The target is a DUF3888 domain-containing protein from Thermoactinomycetaceae.

Target sequence: MKHKFILYILCCLMLFTTTGFSHPSQIPNQEYLHERALIGTLSPSIYNAIAGYYGSTKLFDSEKMISVEQSPAGSNIYIVKVQVTTFEGPQNPPYGIETVTLRVGFQGITVINFQHRDKA

Starting nanobody, numbered sequentially along the chain: EVQLVESGGGLVQPGRSLTLSCAASGSIFGLNIMGWYRQAPGKQRELVAAISYAGAVYADSVKGRFTISRDNAKNSIYLQMNSLRPEDTALYYCARVRASPEKSDYWGQGTQVTVSS

A model of the two together, with the target as the first chain:
Amino acid sequence: MKHKFILYILCCLMLFTTTGFSHPSQIPNQEYLHERALIGTLSPSIYNAIAGYYGSTKLFDSEKMISVEQSPAGSNIYIVKVQVTTFEGPQNPPYGIETVTLRVGFQGITVINFQHRDKA
Amino acid sequence: EVQLVESGGGLVQPGRSLTLSCAASGSIFGLNIMGWYRQAPGKQRELVAAISYAGAVYADSVKGRFTISRDNAKNSIYLQMNSLRPEDTALYYCARVRASPEKSDYWGQGTQVTVSS
């Protein structure tokens, strides 16, 4: 009687843990959502920097947060680097890799550096 | 589960105008680049116009004649096509615009535009 009851508890725990842990990939990660929201707020500045470099509006995707750092340390001023892939049209080279460095703080958002490289 | 539905195509004479509409059944806008493609029989699908947060881009063949716009409240984009030419005859699709074709994953069924006298 007690041995069967312990076995049922262990089986329920095994089933509960396997079913409970087998679905985490379908729930969006909060860090990912925060990153996407931050990129969203930076997008006007990113578009303007790219347009300034190319002399016209460019299409881009594959936005990637490269880094976020305080500067100075312990301040409410953040240096953010975002990398994107620019393209001439969908499915067509040439591709560009653009790294945009932004200062984010109480003064607003300012682009402070822009680096371009061709995608190999 | 996002679906895009194009409308507004038809048969028109050269020099006339049409407005295409694309309605989304889900929340697709925001940061996405949305656009209009066209494909004539036996030809490759080509980008006609795209709209991002920063503005619009156009294929050289339609610049000055076509205008893309969006209405985020209606979850819709539009293509105003003026001064239509026979070479604009194609099946027009709205889609999410991506740098890589295999990443473009939101396509409508298309709306036919035929420009003929």

All structures and outcomes described here are computed predictions, and none has been checked by experiment.

## Variant 1: R98N

R98N replaces a CDR3 arginine with a shorter, neutral amide. The starting nanobody, the first parent sequence, has no reliable pose, so the arginine's partners are unknown. Predicted affinity decreases. The variant cannot be placed reliably either, which leaves the loss unexplained.

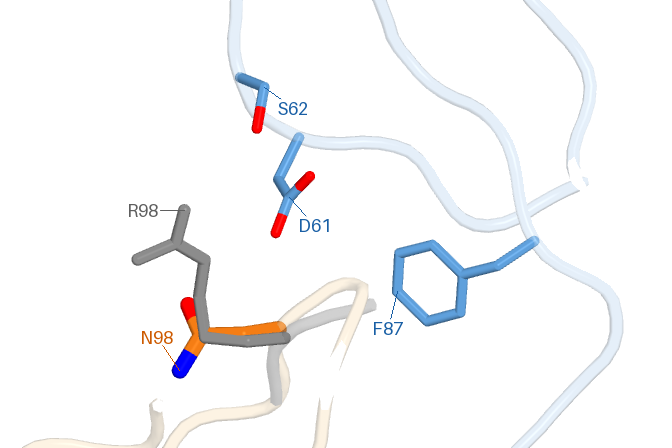
R98N with target D61, S62 and F87, showing the old side chain in gray, the new one in orange and target residues in blue. Each close-up shows one of several predicted models, with close polar atoms joined by dashes; some don't hold up in repeat predictions, and the text doesn't count them.

## Variant 2: Y53K

Y53K exchanges a CDR2 tyrosine, whose contacts are likewise unknown, for a flexible cation. Predicted binding is essentially unchanged. The docking remains uncertain, and the mutation is not kept.

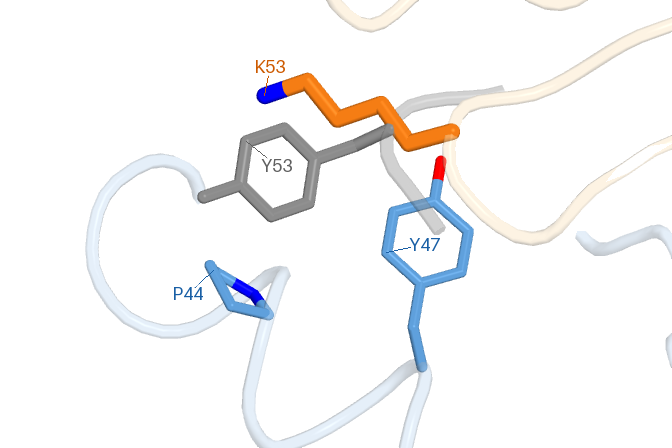
Y53K with target P44 and Y47.

## Variant 3: Y53R+V97N

Y53R+V97N puts a charge in CDR2 and a polar amide in CDR3, where neither old residue has assignable partners. The pair comes out behind in the prediction. No trustworthy pose emerges, and the two effects cannot be separated.

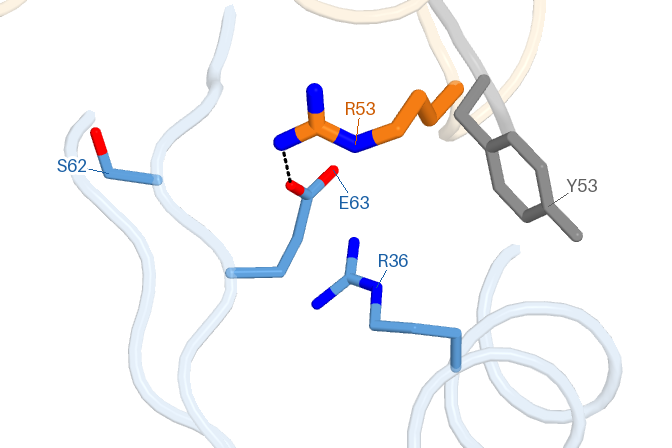
Y53R with target R36, S62 and E63, the old binder laid onto the new pose.

## Variant 4: A99I

A99I enlarges a CDR3 alanine with no defined contacts into a branched hydrophobic residue. Predicted affinity increases, and the variant becomes the parent sequence.

The nanobody now adopts a defined pose. Its I99 packs against target D61, T85, F87 and Y95, with backbone hydrogen bonds to target D61 and Q91. The larger side chain probably fills a partly aromatic patch that a methyl group cannot cover, anchoring the loop.

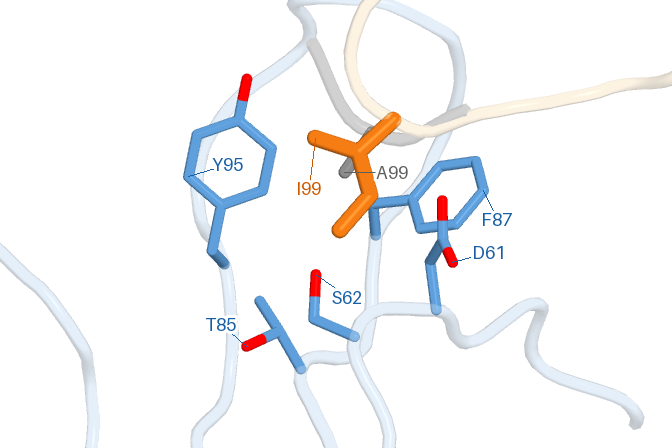
A99I with target D61, S62, T85, F87 and Y95.

## Variant 5: G55S+P101S

G55S+P101S changes a CDR2 glycine that grazes target T57 and a CDR3 proline that rests on target P90 and Q91. The result is a predicted loss, and the pose becomes uncertain. Glycine permits unusual backbone angles while proline restricts them, so either serine could disturb its loop.

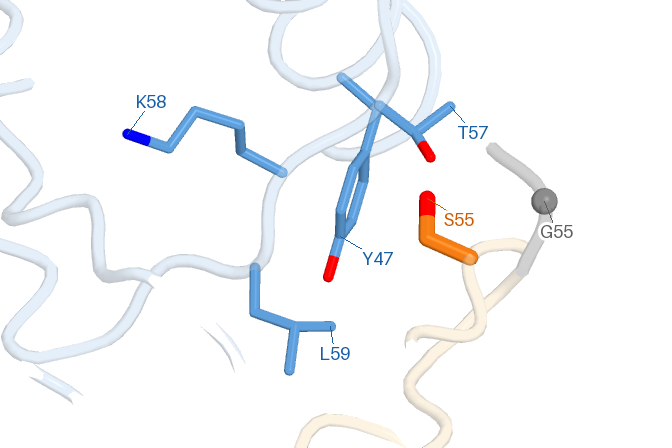
G55S with target Y47, T57, K58 and L59.

## Variant 6: R98I

R98I puts a branched hydrocarbon in place of an arginine that only brushes target D61, F87 and P90. Predicted affinity decreases sharply, and the binder no longer docks convincingly. Such light contacts do not explain the loss, though arginine may support the shape of CDR3 or complement the charge of target D61.

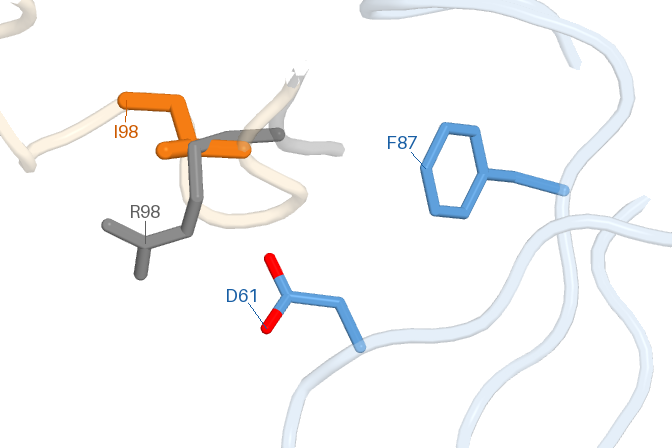
R98I with target D61 and F87, the variant laid onto the earlier design's pose.

## Variant 7: Y53W+I99A

Y53W+I99A enlarges the ring lying against target P44 and Y47 and trims the side chain covering target D61, T85, F87 and Y95. The combination is predicted to impair binding. No dependable pose remains. Undoing the earlier gain at binder position 99 is a plausible cause, and the tryptophan's own effect is unknown.

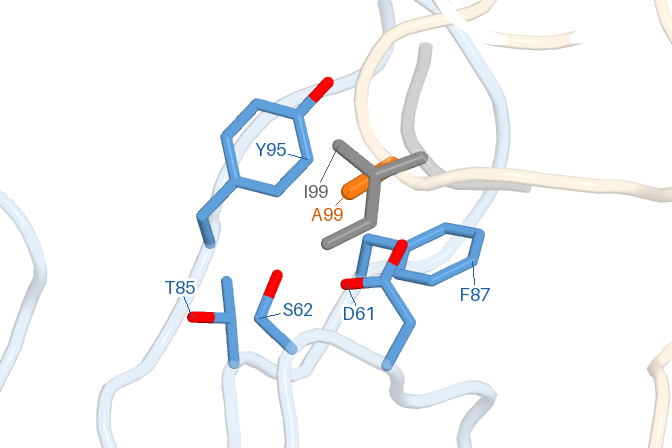
I99A with target D61, S62, T85, F87 and Y95.

## Variant 8: Y53I+A54G

Y53I+A54G shrinks adjacent CDR2 residues. The tyrosine packs against target P44 and Y47, while the alanine touches target Y47 and makes a backbone hydrogen bond to target T57. The variant comes out ahead in the prediction, and both mutations join A99I in the parent sequence.

Binder I53 now meets S43 as well as P44 and Y47 on the target helix. Binder G54 gives up the packing but keeps the hydrogen bond. A slimmer, more flexible loop may sit better against the helix, although neither mutation can be credited alone.

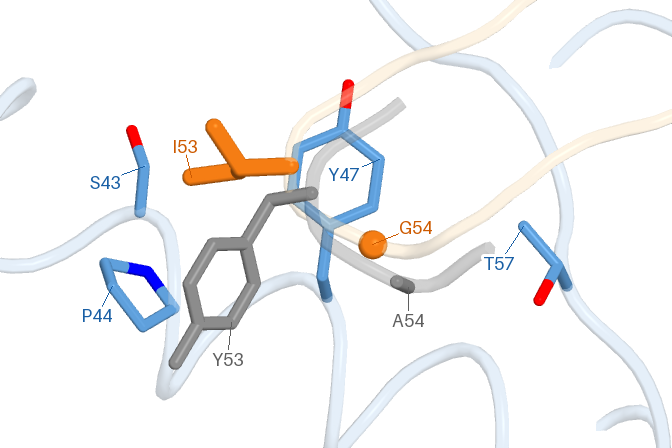
Y53I+A54G with target S43, P44, Y47 and T57.

## Variant 9: G54Y

G54Y adds an aromatic ring to the glycine whose backbone bonds to target T57. A large predicted loss follows. The tyrosine lies against target S43, P44 and Y47, but the pose shifts and the hydrogen bond disappears. Binder I53 leaves target S43 and P44, and binder S52 leaves target Y47. The ring appears to displace its own neighbors from the helix.

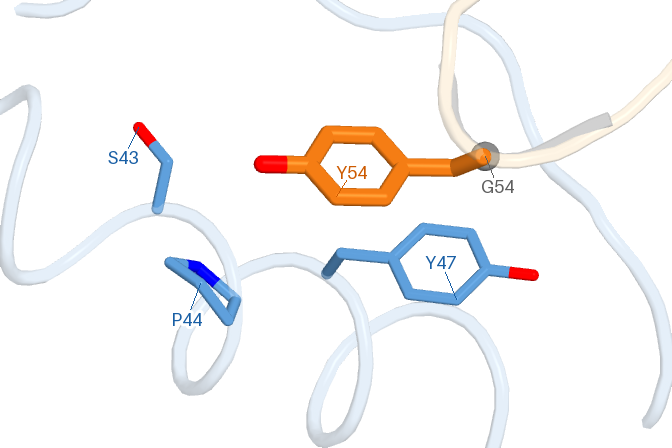
G54Y with target S43, P44 and Y47, the old binder laid onto the new pose.

## Variant 10: I99A

I99A, now on its own, shortens the isoleucine that in this parent sequence covers target D61, T85 and F87 and has a backbone hydrogen bond to D61. Predicted affinity decreases. Alanine keeps that bond and adds another to target Y95, but packs only against target F87. Side-chain burial thus seems to matter more here than an extra hydrogen bond.

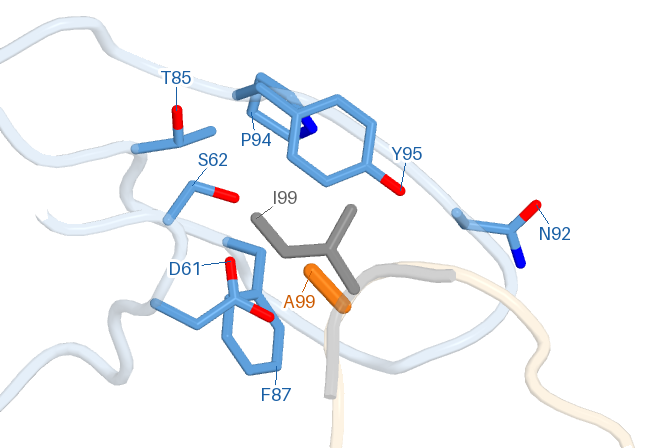
I99A with target D61, S62, T85, F87, N92, P94 and Y95.

## Variant 11: I33M

I33M gives a longer, unbranched side chain to a CDR1 residue in contact with target L59. The mutation is predicted to impair binding severely. Methionine reaches target Y47 and F60 as well as L59, while binder A50 loses its contact with that leucine. The added reach may come at the cost of the surrounding fit.

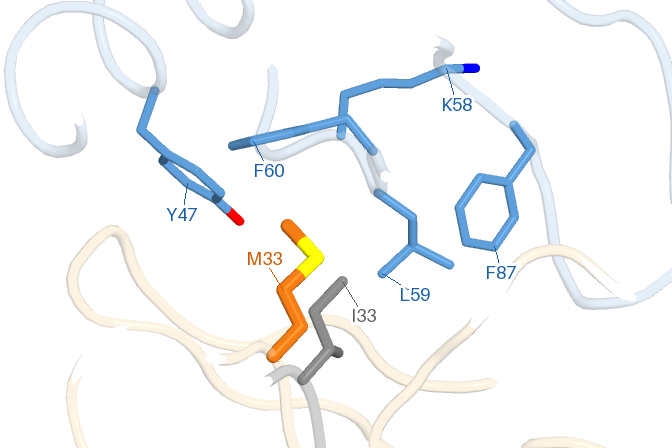
I33M with target Y47, K58, L59, F60 and F87.

## Variant 12: G54D

G54D introduces a carboxylate where the CDR2 backbone bonds to target T57. This variant comes out far behind in the prediction and has no well-defined placement. Aspartate may crowd the loop or bring an unpaired charge into the interface.

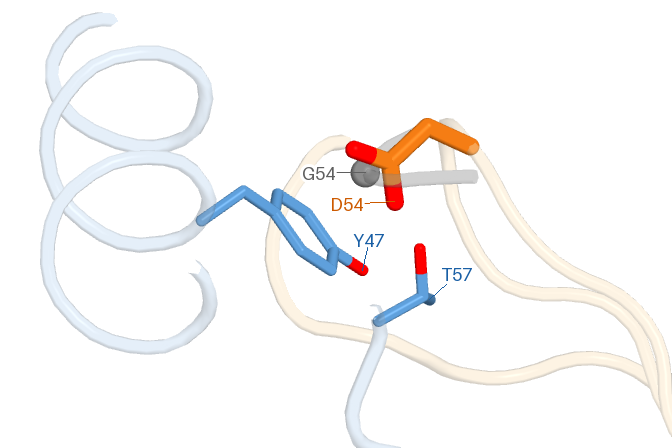
G54D with target Y47 and T57.

## Variant 13: R98I

R98I returns with the altered CDR2 in place, where the arginine lightly touches target D61 and F87. Predicted affinity again decreases steeply. Isoleucine makes the same marginal contacts, but the binder shifts on the target. The contacts offer no explanation, which suggests that arginine acts indirectly.

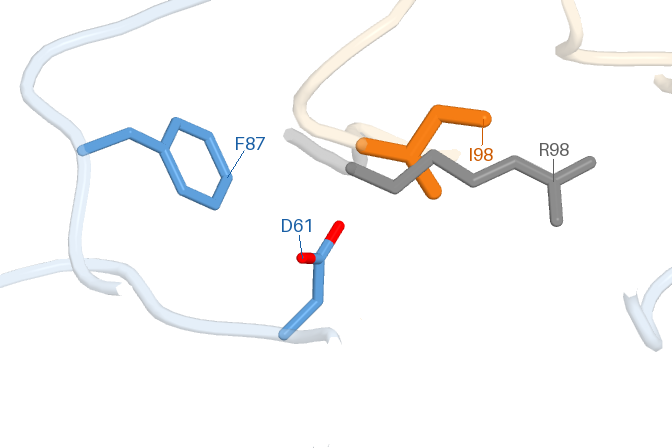
R98I with target D61 and F87, the old binder laid onto the new pose.

## Variant 14: S52R

S52R replaces a small CDR2 residue tucked against target Y47 with a long cation. The predicted loss is large. Arginine packs against target F60, hydrogen-bonds to its backbone and forms a salt bridge with target E63. However, the contact with target Y47 is gone, as is the bond from binder G54 to target T57. The new interactions apparently cannot make up for unseating CDR2.

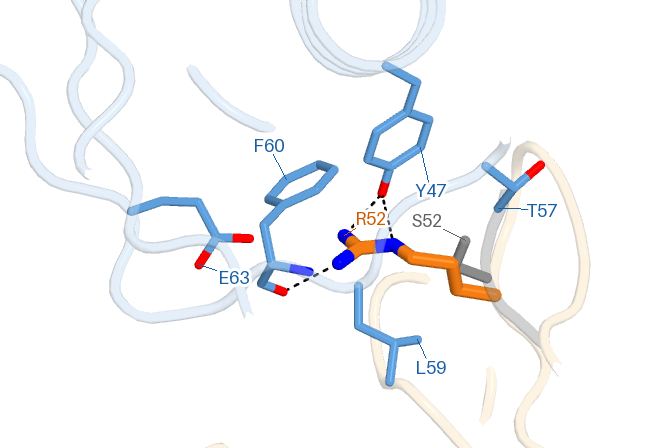
S52R with target Y47, T57, L59, F60 and E63.

## Variant 15: G55S

G55S, this time alone, adds a small polar side chain to the glycine that skims target T57. Predicted affinity decreases greatly, and the binder's position becomes uncertain. Since so little direct contact is at stake, the loop probably needs the backbone freedom or small size of glycine.

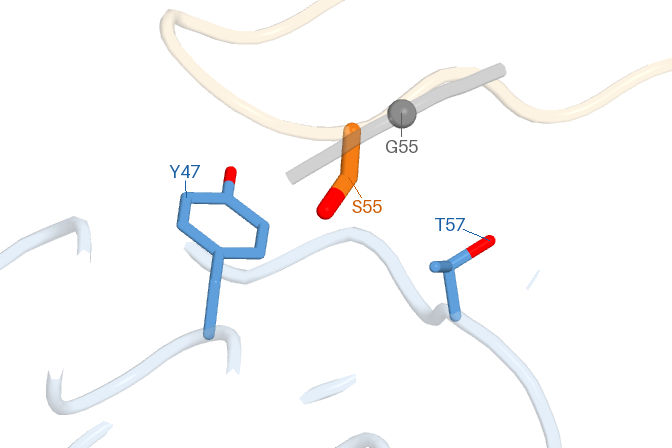
G55S with target Y47 and T57.

## Variant 16: G55D

G55D places an acid at the same site of faint contact with target T57. The variant falls well behind the parent sequence in the prediction, without a credible pose. Neutral serine does similar harm, so losing glycine is a likelier cause than gaining charge.

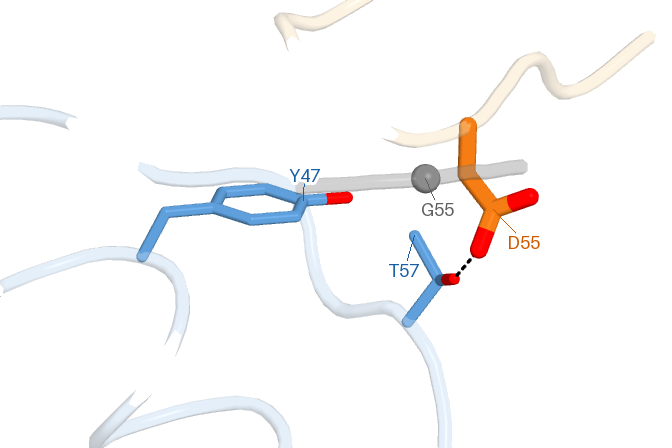
G55D with target Y47 and T57.

## Variant 17: S52N

S52N modestly enlarges the serine lying against target Y47. It is predicted to impair binding. Asparagine forms a hydrogen bond to the backbone of target K58 but no longer meets the tyrosine. As with arginine, a new polar bond seems a poor trade for the close fit of serine.

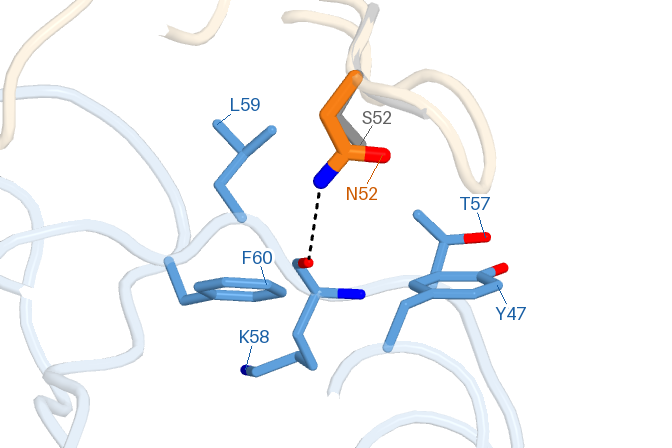
S52N with target Y47, T57, K58, L59 and F60.

## Variant 18: G54F

G54F attaches a nonpolar ring to the glycine that hydrogen-bonds to target T57. The outcome is a heavy predicted loss, with no reliable docking. Tyrosine, aspartate and phenylalanine all fare badly here despite their different chemistry, which points to limited room or a backbone constraint.

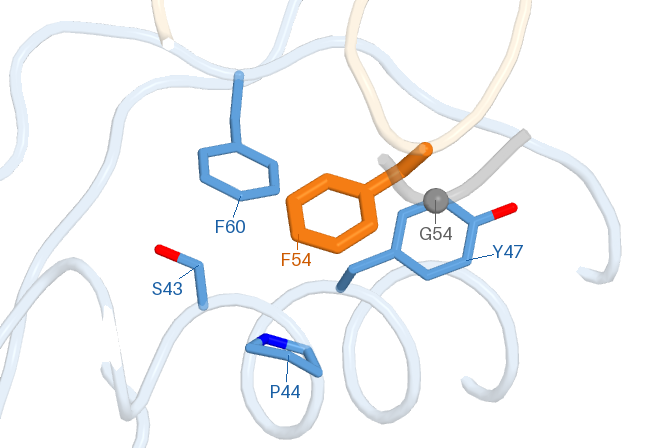
G54F with target S43, P44, Y47 and F60.

## Variant 19: I33Q

I33Q substitutes a polar amide for the CDR1 isoleucine resting on target L59. The mutation is predicted to improve binding and is kept.

Glutamine preserves the leucine contact and adds hydrogen bonds to target Y47 and the backbone of target F60. Binder N32 also gains a hydrogen bond to target Y47. Methionine, of similar length, reaches the same residues with the opposite result, so the benefit probably comes from the amide finding polar partners.

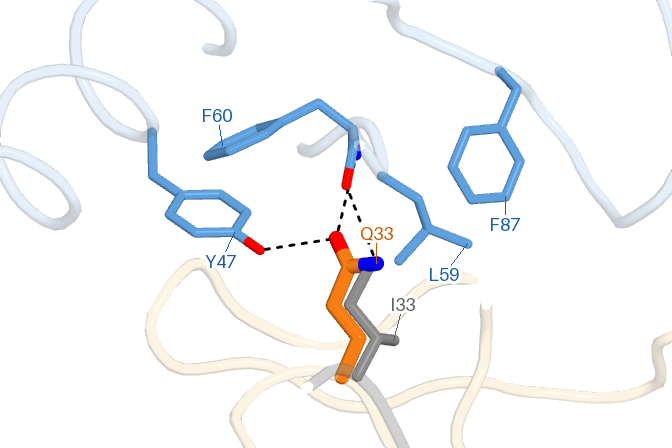
I33Q with target Y47, L59, F60 and F87.

## The resulting design

The best design carries I33Q+Y53I+A54G+A99I. It comes out far ahead of the starting nanobody in the prediction, and its interface is modelled with moderate confidence.

Final sequence: EVQLVESGGGLVQPGRSLTLSCAASGSIFGLNQMGWYRQAPGKQRELVAAISIGGAVYADSVKGRFTISRDNAKNSIYLQMNSLRPEDTALYYCARVRISPEKSDYWGQGTQVTVSS

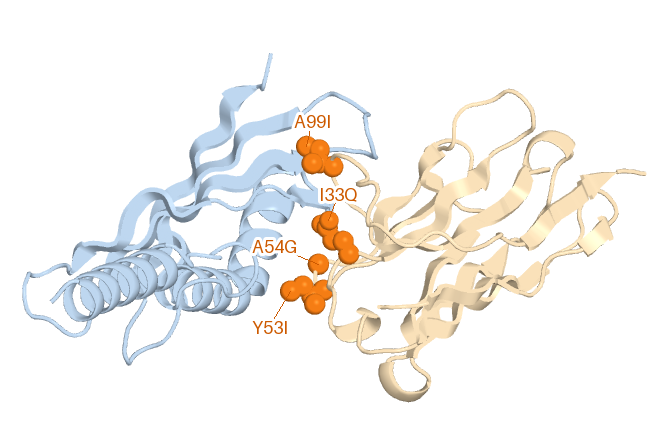
The final complex, with the target in pale blue, the binder in pale orange and side chains that differ from the start as orange spheres.

## What this target wants from a binder

In CDR3, the predictions favor a substantial hydrophobic residue at position 99, where isoleucine covers target D61, T85, F87 and Y95. Binder V97 adds packing against target F87, while binder P101 and framework Y37 and L47 gather around target P90. Arginine is preferred at binder position 98, although its contacts do not show why.

Around target Y47 and L59, the predictions favor a hydrogen-bonding CDR1 and a compact CDR2. Glutamine at binder position 33 links the target's helix and strand, assisted by binder N32. CDR2 does best with a small serine at 52, isoleucine at 53 paired with glycine at 54, and another glycine at 55, while binder A50 and V57 lie against target L59.

The predictions argue against enlarging binder positions 52, 54 or 55, trimming 99 to alanine, replacing the arginine at 98, or putting methionine at 33. New contacts, even a salt bridge, bring no predicted gain in these variants when neighboring binder residues lose their own hold on the target.